Substitutions in a nanobody against a blue copper domain protein

The target is a blue (type 1) copper domain-containing protein from Nitrososphaerota.

Target sequence: MKQTIKENTVDIVGIESPFFSPNIINVLPRQTITFDNIDGNQHTITSVKAGTIEPDGKFDSKLLAPGKKFEITLNEKGTYEYFCAVHPPMRGKIIIS

Starting nanobody, numbered sequentially rather than by an antibody scheme: EVQLVESGGGLVQAGDSLRLSCTASGRTSSIHIVAWFRQAPGKEREFVSVIVLLIRSTDYADSVRGRFSISADSAKNTVYLQMNSLKPEDTAVYYCAVIVQYRYPNLYDEKDYDHWGQGTQVTVSS

The predicted pose of the binder on its target:
Amino acid sequence: MKQTIKENTVDIVGIESPFFSPNIINVLPRQTITFDNIDGNQHTITSVKAGTIEPDGKFDSKLLAPGKKFEITLNEKGTYEYFCAVHPPMRGKIIIS
Amino acid sequence: EVQLVESGGGLVQAGDSLRLSCTASGRTSSIHIVAWFRQAPGKEREFVSVIVLLIRSTDYADSVRGRFSISADSAKNTVYLQMNSLKPEDTAVYYCAVIVQYRYPNLYDEKDYDHWGQGTQVTVSS
């Protein structure tokens, strides 16, 4: 039986907790991370300083329409927090380790 | 409370440019999304353009994409709509509107906007 593995992908769910699925993702350095907007609303994936909604400039998808994807790679190990600038309670984390 | 005042409308000829302004007052720190809508005579109000202020990300209705440009000057609490290559079909009352409440808004849906200006008339003659 063949298994399809959806690796390094975060679904933007928008309406229901956890808002991002998964809301914490672990990825190796330099591997592609895909954000897939499967919600009916517009969203952003905007990196922020830890514990805040202050953009830190590390990545920003800009407005991401329903059905669109945003891809990034991150080289440095660490924890990267992000949120949706349209819907500030929507937050997630990327751990590069 | 938030109050919005549009300005810059007028009568122009097809092909001309106009710049509309939307100046906010009151509790302006709560504004994070600003949009322009327009209503032509006998038609429903329709989405024109939007800006997400924190990241300055923008979007446009297909009918105006490439001709209109939205921008913000946070020091003046003002959002602009630059309208180039105007057509008679652009004739409408133009409204600015803002989102201040935390909800799951659809940015194209007028029902998700919390405060509205009174509008400014743009008339494009052929």

All structures and outcomes here are predicted by computation, and none has been checked at the bench.

Candidate 1 makes the change V52->Y in CDR2 and, modelled with the target, is seemingly a far weaker binder than the starting design, which serves as the first template. Binder V52 sits against target L63 and A85, and with tyrosine there is no reliable placement of the nanobody. The ring is probably too large for the space that valine fills. The template stands.

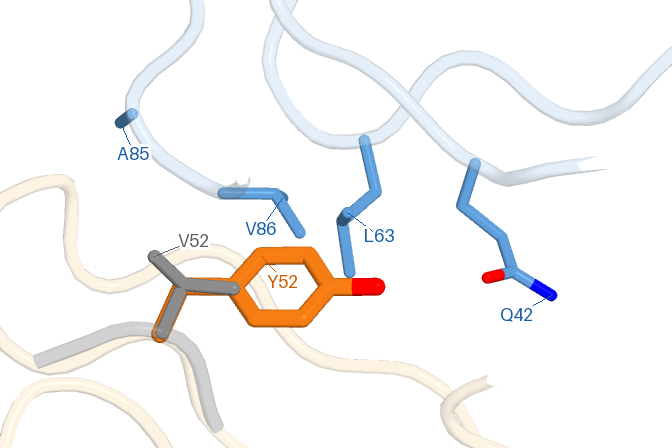
V52->Y laid onto the template's pose, with the old side chain in gray, the new one in orange, and target Q42, L63, A85 and V86 in blue. Here and below, any dashes link polar atoms that lie close in one sampled model; the text follows the consensus of the predictions, so the two can differ.

Candidate 2 introduces I55->M and D59->W into CDR2, and the pair is predicted to impair binding severely. In the template, I55 rests on target T44 and A85 and makes a backbone hydrogen bond to K62, while binder D59 only grazes target L63. The variant yields no trustworthy complex. Either the loss of isoleucine's branched shape or the bulk of tryptophan could be responsible, and neither change is kept.

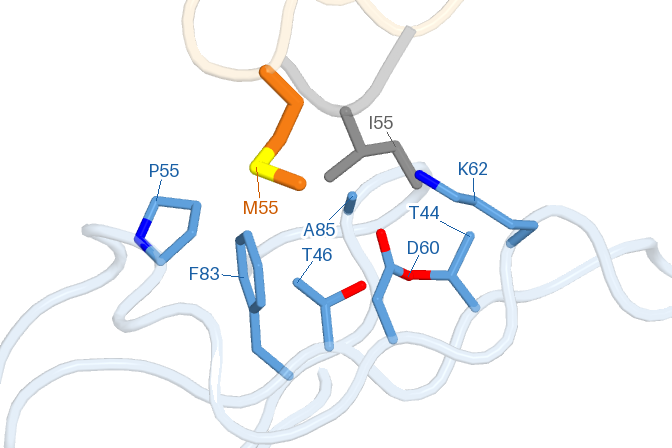
I55->M among target T44, T46, K62, F83 and A85.

Candidate 3, with N106->K and L107->F in CDR3, is expected to lose affinity. Binder N106 lies at the edge of contact with target G40, N41 and Q42. Its neighbour L107 does more, touching target Q42, L63 and V86 and forming a backbone hydrogen bond to Q42. Phenylalanine may crowd that site, but the variant's placement is uncertain and the two effects cannot be separated. Both changes are dropped.

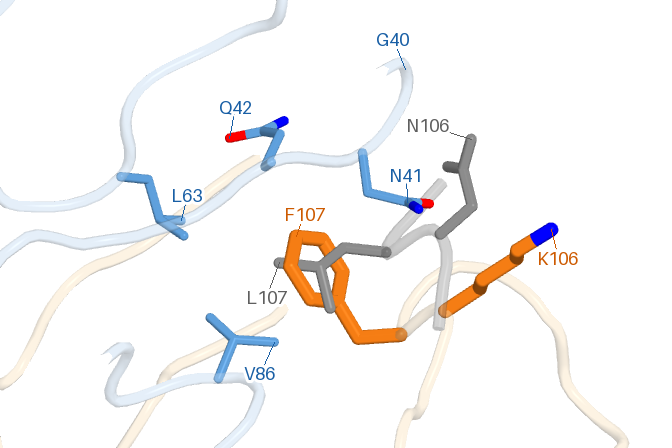
N106->K and L107->F beside target G40, N41, Q42, L63 and V86.

In candidate 4, the substitutions S57->A in CDR2 and L107->D in CDR3 sharply reduce computed affinity. Binder S57 lies against target K62 and L63 and hydrogen bonds to the L63 backbone. Alanine cannot make that side-chain bond, and aspartate brings a charge to where leucine meets the nonpolar target L63 and V86. No dependable complex emerges to show which matters, and the template stays.

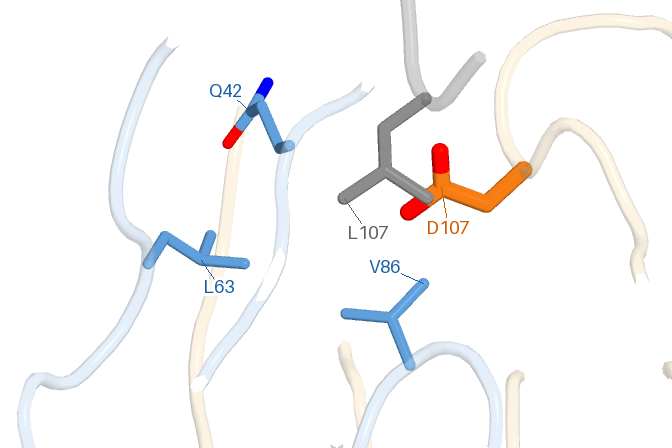
L107->D with target Q42, L63 and V86.

In candidate 5, I33->M in CDR1 and Y104->S in CDR3 leave the predicted hold on the target looser than the template's. Binder I33 touches target V86, and binder Y104 covers target G14, F19 and H87. Serine offers far less surface than the ring, a plausible cost, though methionine may contribute and the new contacts cannot be read with confidence. The pair is set aside.

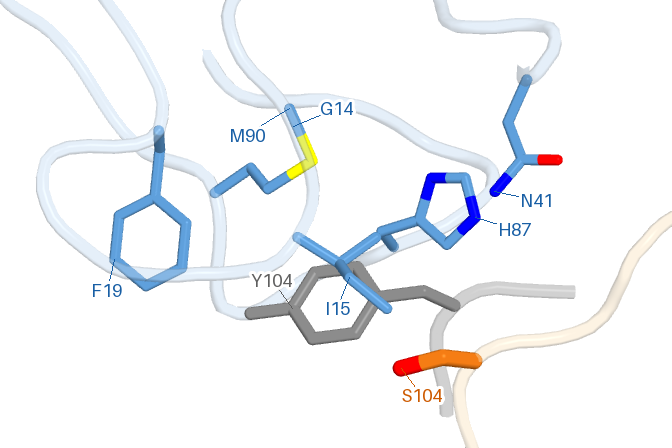
Y104->S near target G14, I15, F19 and H87.

Candidate 6 carries S57->A alone and, modelled in the complex, appears to be a stronger binder. Alanine still lies against target K62 and L63, without serine's hydrogen bond. Target Q42 also switches partners, losing its contacts with binder L107 and gaining a hydrogen bond from binder D59. The serine hydroxyl thus seems dispensable, which points to L107->D as the likely problem in candidate 4. This candidate becomes the template.

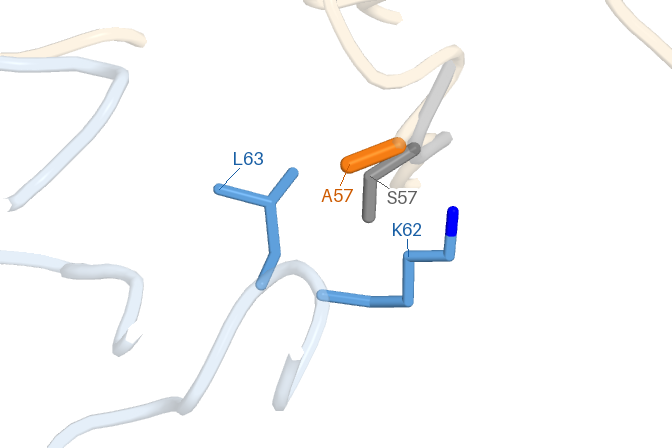
S57->A next to target K62 and L63.

Candidate 7 brings I55->Y and A57->G into CDR2, where they are predicted to impair binding greatly. The template's I55 fits against target T44 and A85, and its A57 against target K62 and L63, whereas the variant has no convincing bound arrangement. Tyrosine may overfill the first site, while glycine removes a methyl group and adds flexibility at the second. Neither is carried forward.

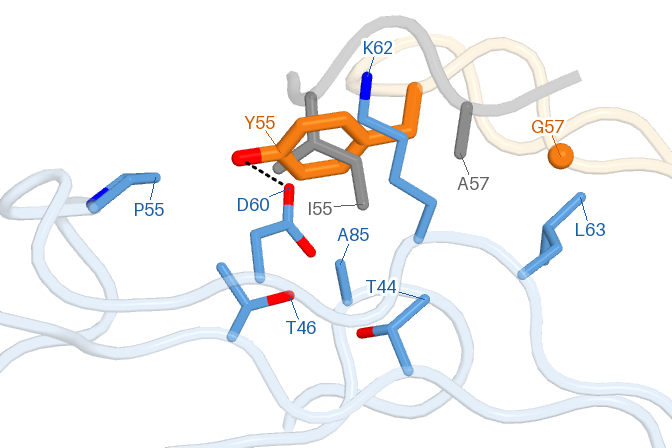
I55->Y and A57->G with target T44, K62, L63 and A85.

Candidate 8, with N106->K and Y108->N in CDR3, is expected to gain affinity. In the current template N106 hydrogen bonds to target N41, and lysine instead lies against that residue. Binder Y108 touches and hydrogen bonds to target Q42, whereas asparagine makes no lasting contact. These losses do not explain the gain, and neither change can take sole credit. Both enter the template, and the tolerance of lysine casts suspicion on L107->F in candidate 3.

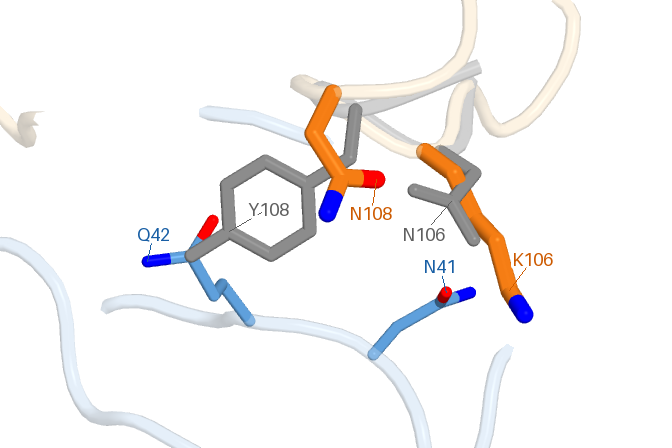
N106->K and Y108->N beside target N41 and Q42.

In candidate 9, the CDR3 substitutions Y104->I and K106->R reduce predicted affinity. Isoleucine meets target I15, H87 and P89, just as tyrosine does in this template, and arginine keeps lysine's contact with target N41. Binder L107 even regains contact with target Q42. The contacts offer no clear reason for the decline, and the template is retained.

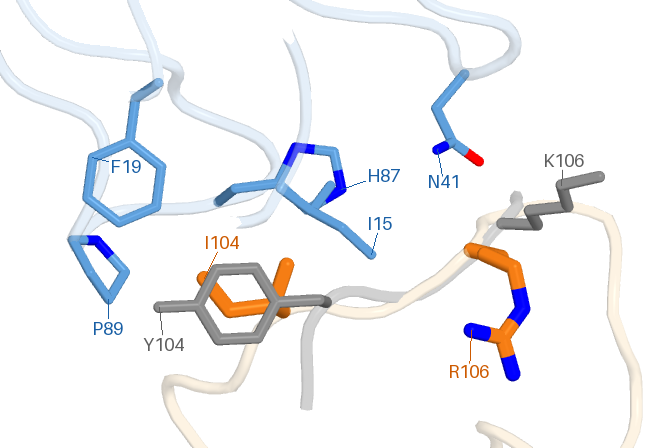
Y104->I and K106->R among target I15, N41, H87 and P89.

In candidate 10, P105->V in CDR3 makes the modelled hold on the target tighter. Proline rests on target H87 and forms a backbone hydrogen bond to it. Valine gives up the packing, keeps the bond and adds another backbone bond to target N41, plausibly because it has the amide hydrogen that proline lacks. Elsewhere, binder H32 gains a hydrogen bond to the backbone of target V86, which binder V52 now touches too, and binder L54 shifts from target P55 to I53. Binder A57 and Y104 lose contact with target K62 and H87, respectively. V105 joins the template.

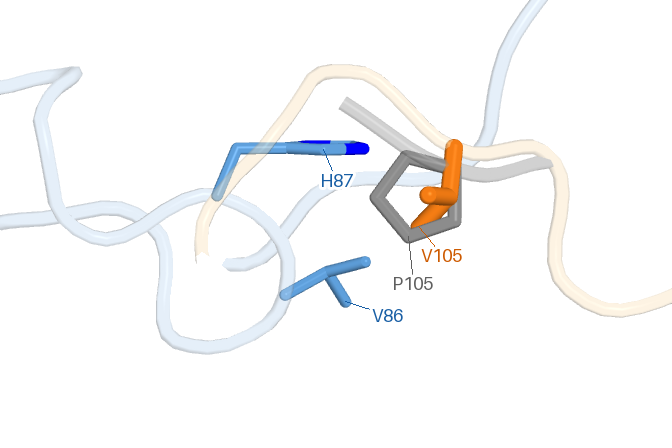
P105->V with target V86 and H87.

Candidate 11, the T58->V variant in CDR2, seems about the same as a binder when modelled with the target. Threonine and valine both merely brush target L63, so trading a hydroxyl for a methyl group probably has little to act on. The template keeps T58.

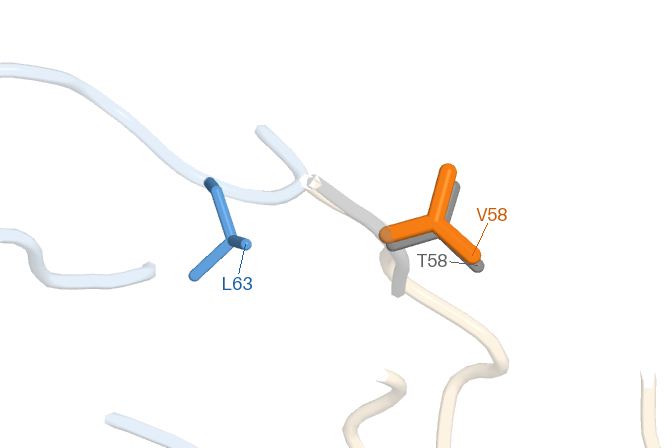
T58->V near target L63.

Candidate 12 places V52->D in CDR2 and is predicted to bind far more weakly. The template's valine touches target A85 and V86, and the variant cannot be positioned reliably. Burying a carboxylate against these nonpolar side chains would strip it of water without supplying a partner charge, a likely reason for the loss. V52 stays.

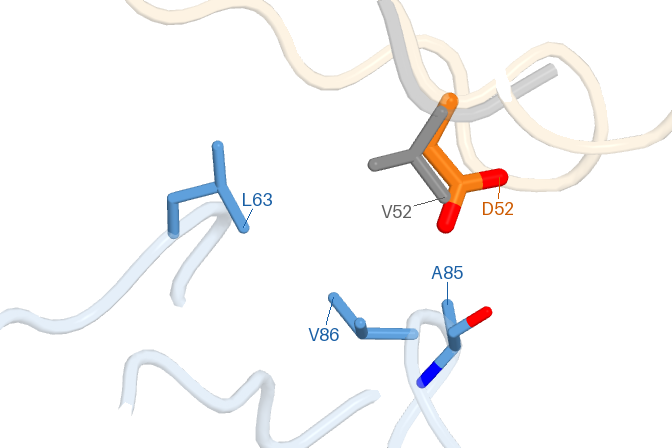
V52->D laid onto the template's pose, with target L63, A85 and V86.

Candidate 13, with T58->N in CDR2, is expected to keep roughly the template's affinity. Asparagine, like threonine, hardly reaches target L63. Binder I33, L54 and A57 pick up contacts with target V86, P55 and K62, respectively, while binder H32 lets go of target V86 and P88. These shifts may offset one another, and the change is not adopted.

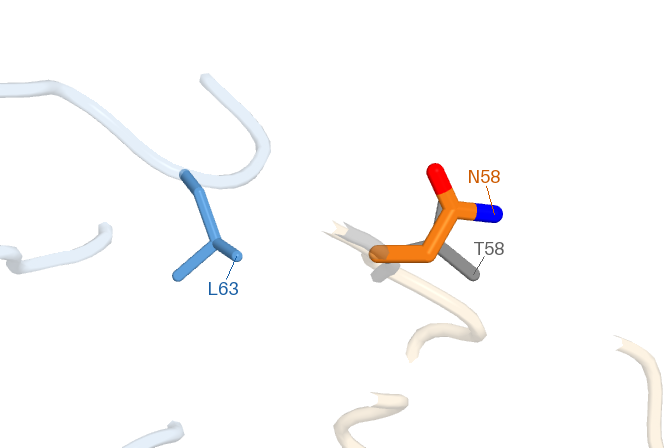
T58->N near target L63.

In candidate 14, the CDR2 substitution V52->P lowers computed affinity. Where valine sits against target A85 and V86, proline only skims V86. Binder I55 also loses its backbone hydrogen bond to target K62, although binder A57 regains contact with that residue. Proline is nonpolar, but it seems to fill the site poorly and may distort the loop. The template is unchanged.

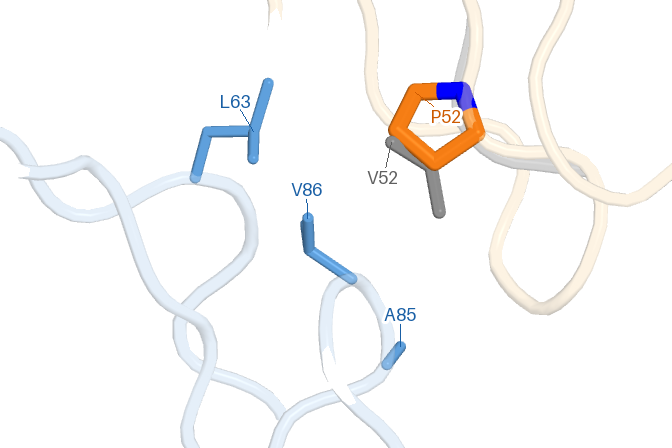
V52->P beside target L63, A85 and V86.

In candidate 15, H32->R in CDR1 and Y102->E in CDR3 tighten the predicted hold on the target. Histidine touches target V86 and P88 and hydrogen bonds to the V86 backbone. Arginine stays against P88 and bonds to the backbones of both A85 and V86, as suits a long side chain with several donors. Glutamate keeps only P88 of tyrosine's target partners I53, P88 and P89. Binder I33 and A57 gain contact with target V86 and K62, respectively, binder L54 returns from target I53 to P55, and binder V52 leaves target V86. Arginine's added bond is an appealing explanation, but the changes are not tested apart. Both pass into the template.

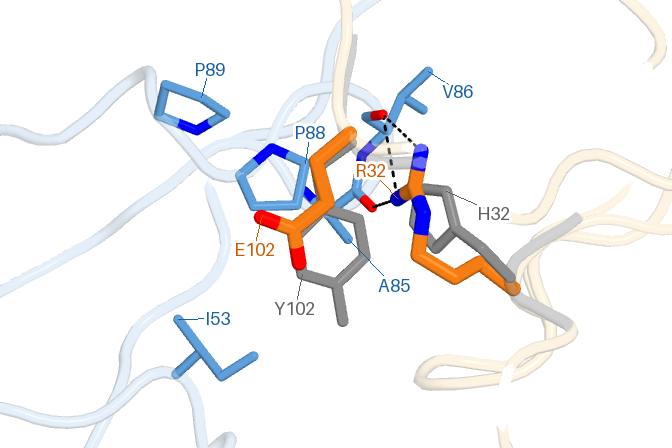
H32->R and Y102->E among target I53, A85, V86, P88 and P89.

Candidate 16 combines E102->D and Y104->V in CDR3 and, as modelled, looks a much weaker binder. The shorter aspartate scarcely reaches target P88. The template's Y104 lies on target G14, I15 and N41 and hydrogen bonds to D39, whereas valine retains only I15. Binder V105 also loses its backbone bond to target N41, although binder I55 gains contact with target D60. Lost reach at either position could matter, and both changes are discarded.

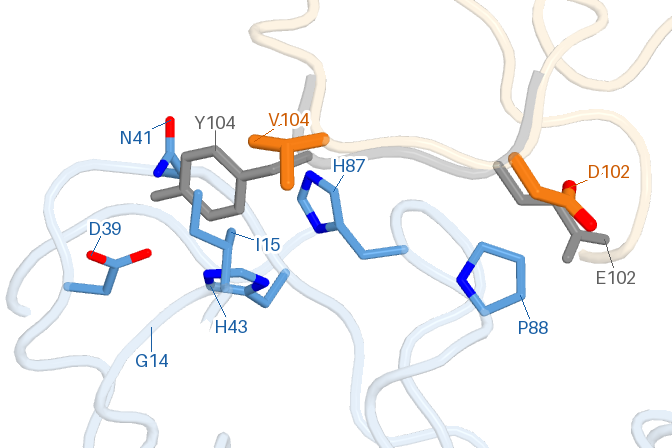
E102->D and Y104->V with target G14, I15, D39, N41 and P88.

Candidate 17 introduces V105->Y into CDR3 and is predicted to impair binding heavily. The backbone hydrogen bond to target H87 survives, but the one to N41 goes. Next door, binder Y104 loses its contacts with target G14 and N41 and its bond to D39. A bulky ring at position 105 apparently unseats its neighbour, so the template keeps valine.

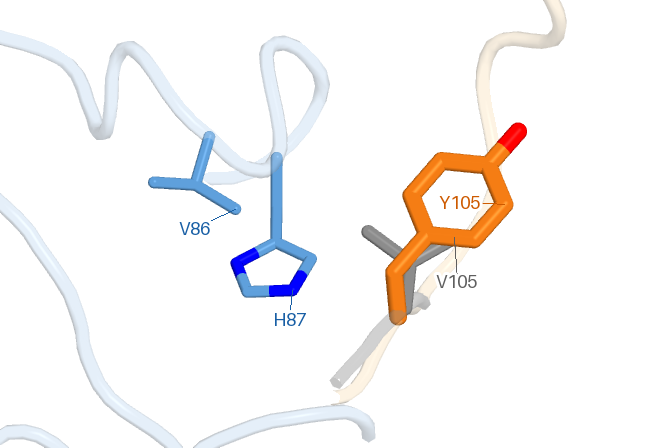
V105->Y next to target V86 and H87.

Candidate 18, with A57->V in CDR2 and Y104->V in CDR3, is expected to lose a great deal of affinity. V57 keeps alanine's contacts with target K62 and L63, while binder V104 again holds only target I15. The backbone bonds from binder I55 to target K62 and from binder V105 to target N41 disappear, as does binder I33's contact with target V86. The resemblance to candidate 16 suggests that removing Y104 is costly, though it is never removed alone. Neither change is kept.

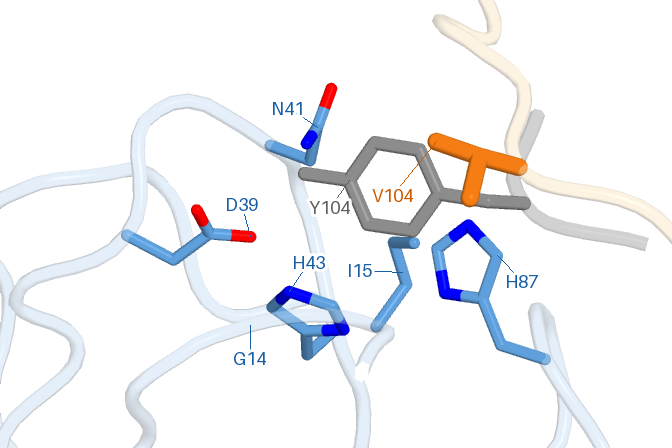
Y104->V among target G14, I15, D39, N41 and H87.

The best design overall is candidate 15, which carries H32->R, S57->A, Y102->E, P105->V, N106->K and Y108->N. It is predicted to bind far better than the starting nanobody, and its interface is modelled with confidence.

Final sequence: EVQLVESGGGLVQAGDSLRLSCTASGRTSSIRIVAWFRQAPGKEREFVSVIVLLIRATDYADSVRGRFSISADSAKNTVYLQMNSLKPEDTAVYYCAVIVQERYVKLNDEKDYDHWGQGTQVTVSS

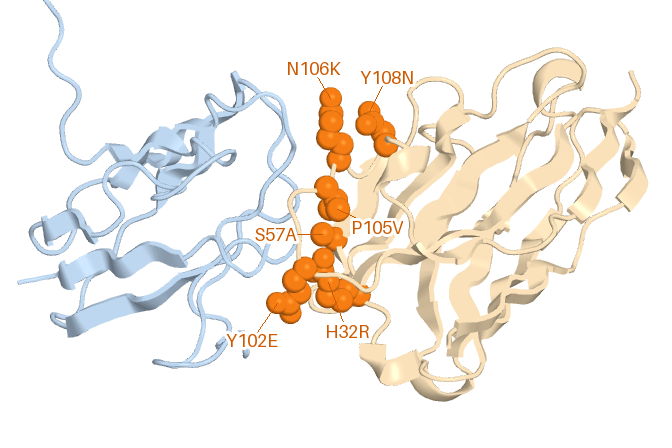
The whole final complex, with the target in pale blue, the binder in pale orange and the side chains that differ from the start as orange spheres.

Against this target, the predictions favor aliphatic side chains over the nonpolar patch formed by L63, A85 and V86. Binder I33, V52, I55 and L107 cover it, with binder L54 alongside on target P55 and F83. Position 52 prefers valine to an aromatic ring, a charge or proline, and position 57 prefers alanine to serine. Replacing I55 or L107 also looks unfavorable, although that evidence comes only from paired changes.

Around this patch, the predictions favor hydrogen bonds, many involving backbone atoms. Binder R32 bonds to target A85 and V86, binder I55 to target K62, binder D59 to target Q42, and binder V105 to target N41 and H87. Position 104 does best with tyrosine, whose ring and hydroxyl can span target G14, I15, N41 and D39, and position 105 with a compact residue that has a free backbone amide. R32 with E102, and K106 with N108, are supported only as pairs, while position 58 seems indifferent to the changes tried. For predicted affinity, the things to avoid are bulk or negative charge against the nonpolar patch, a smaller side chain at 104, and a large ring at 105.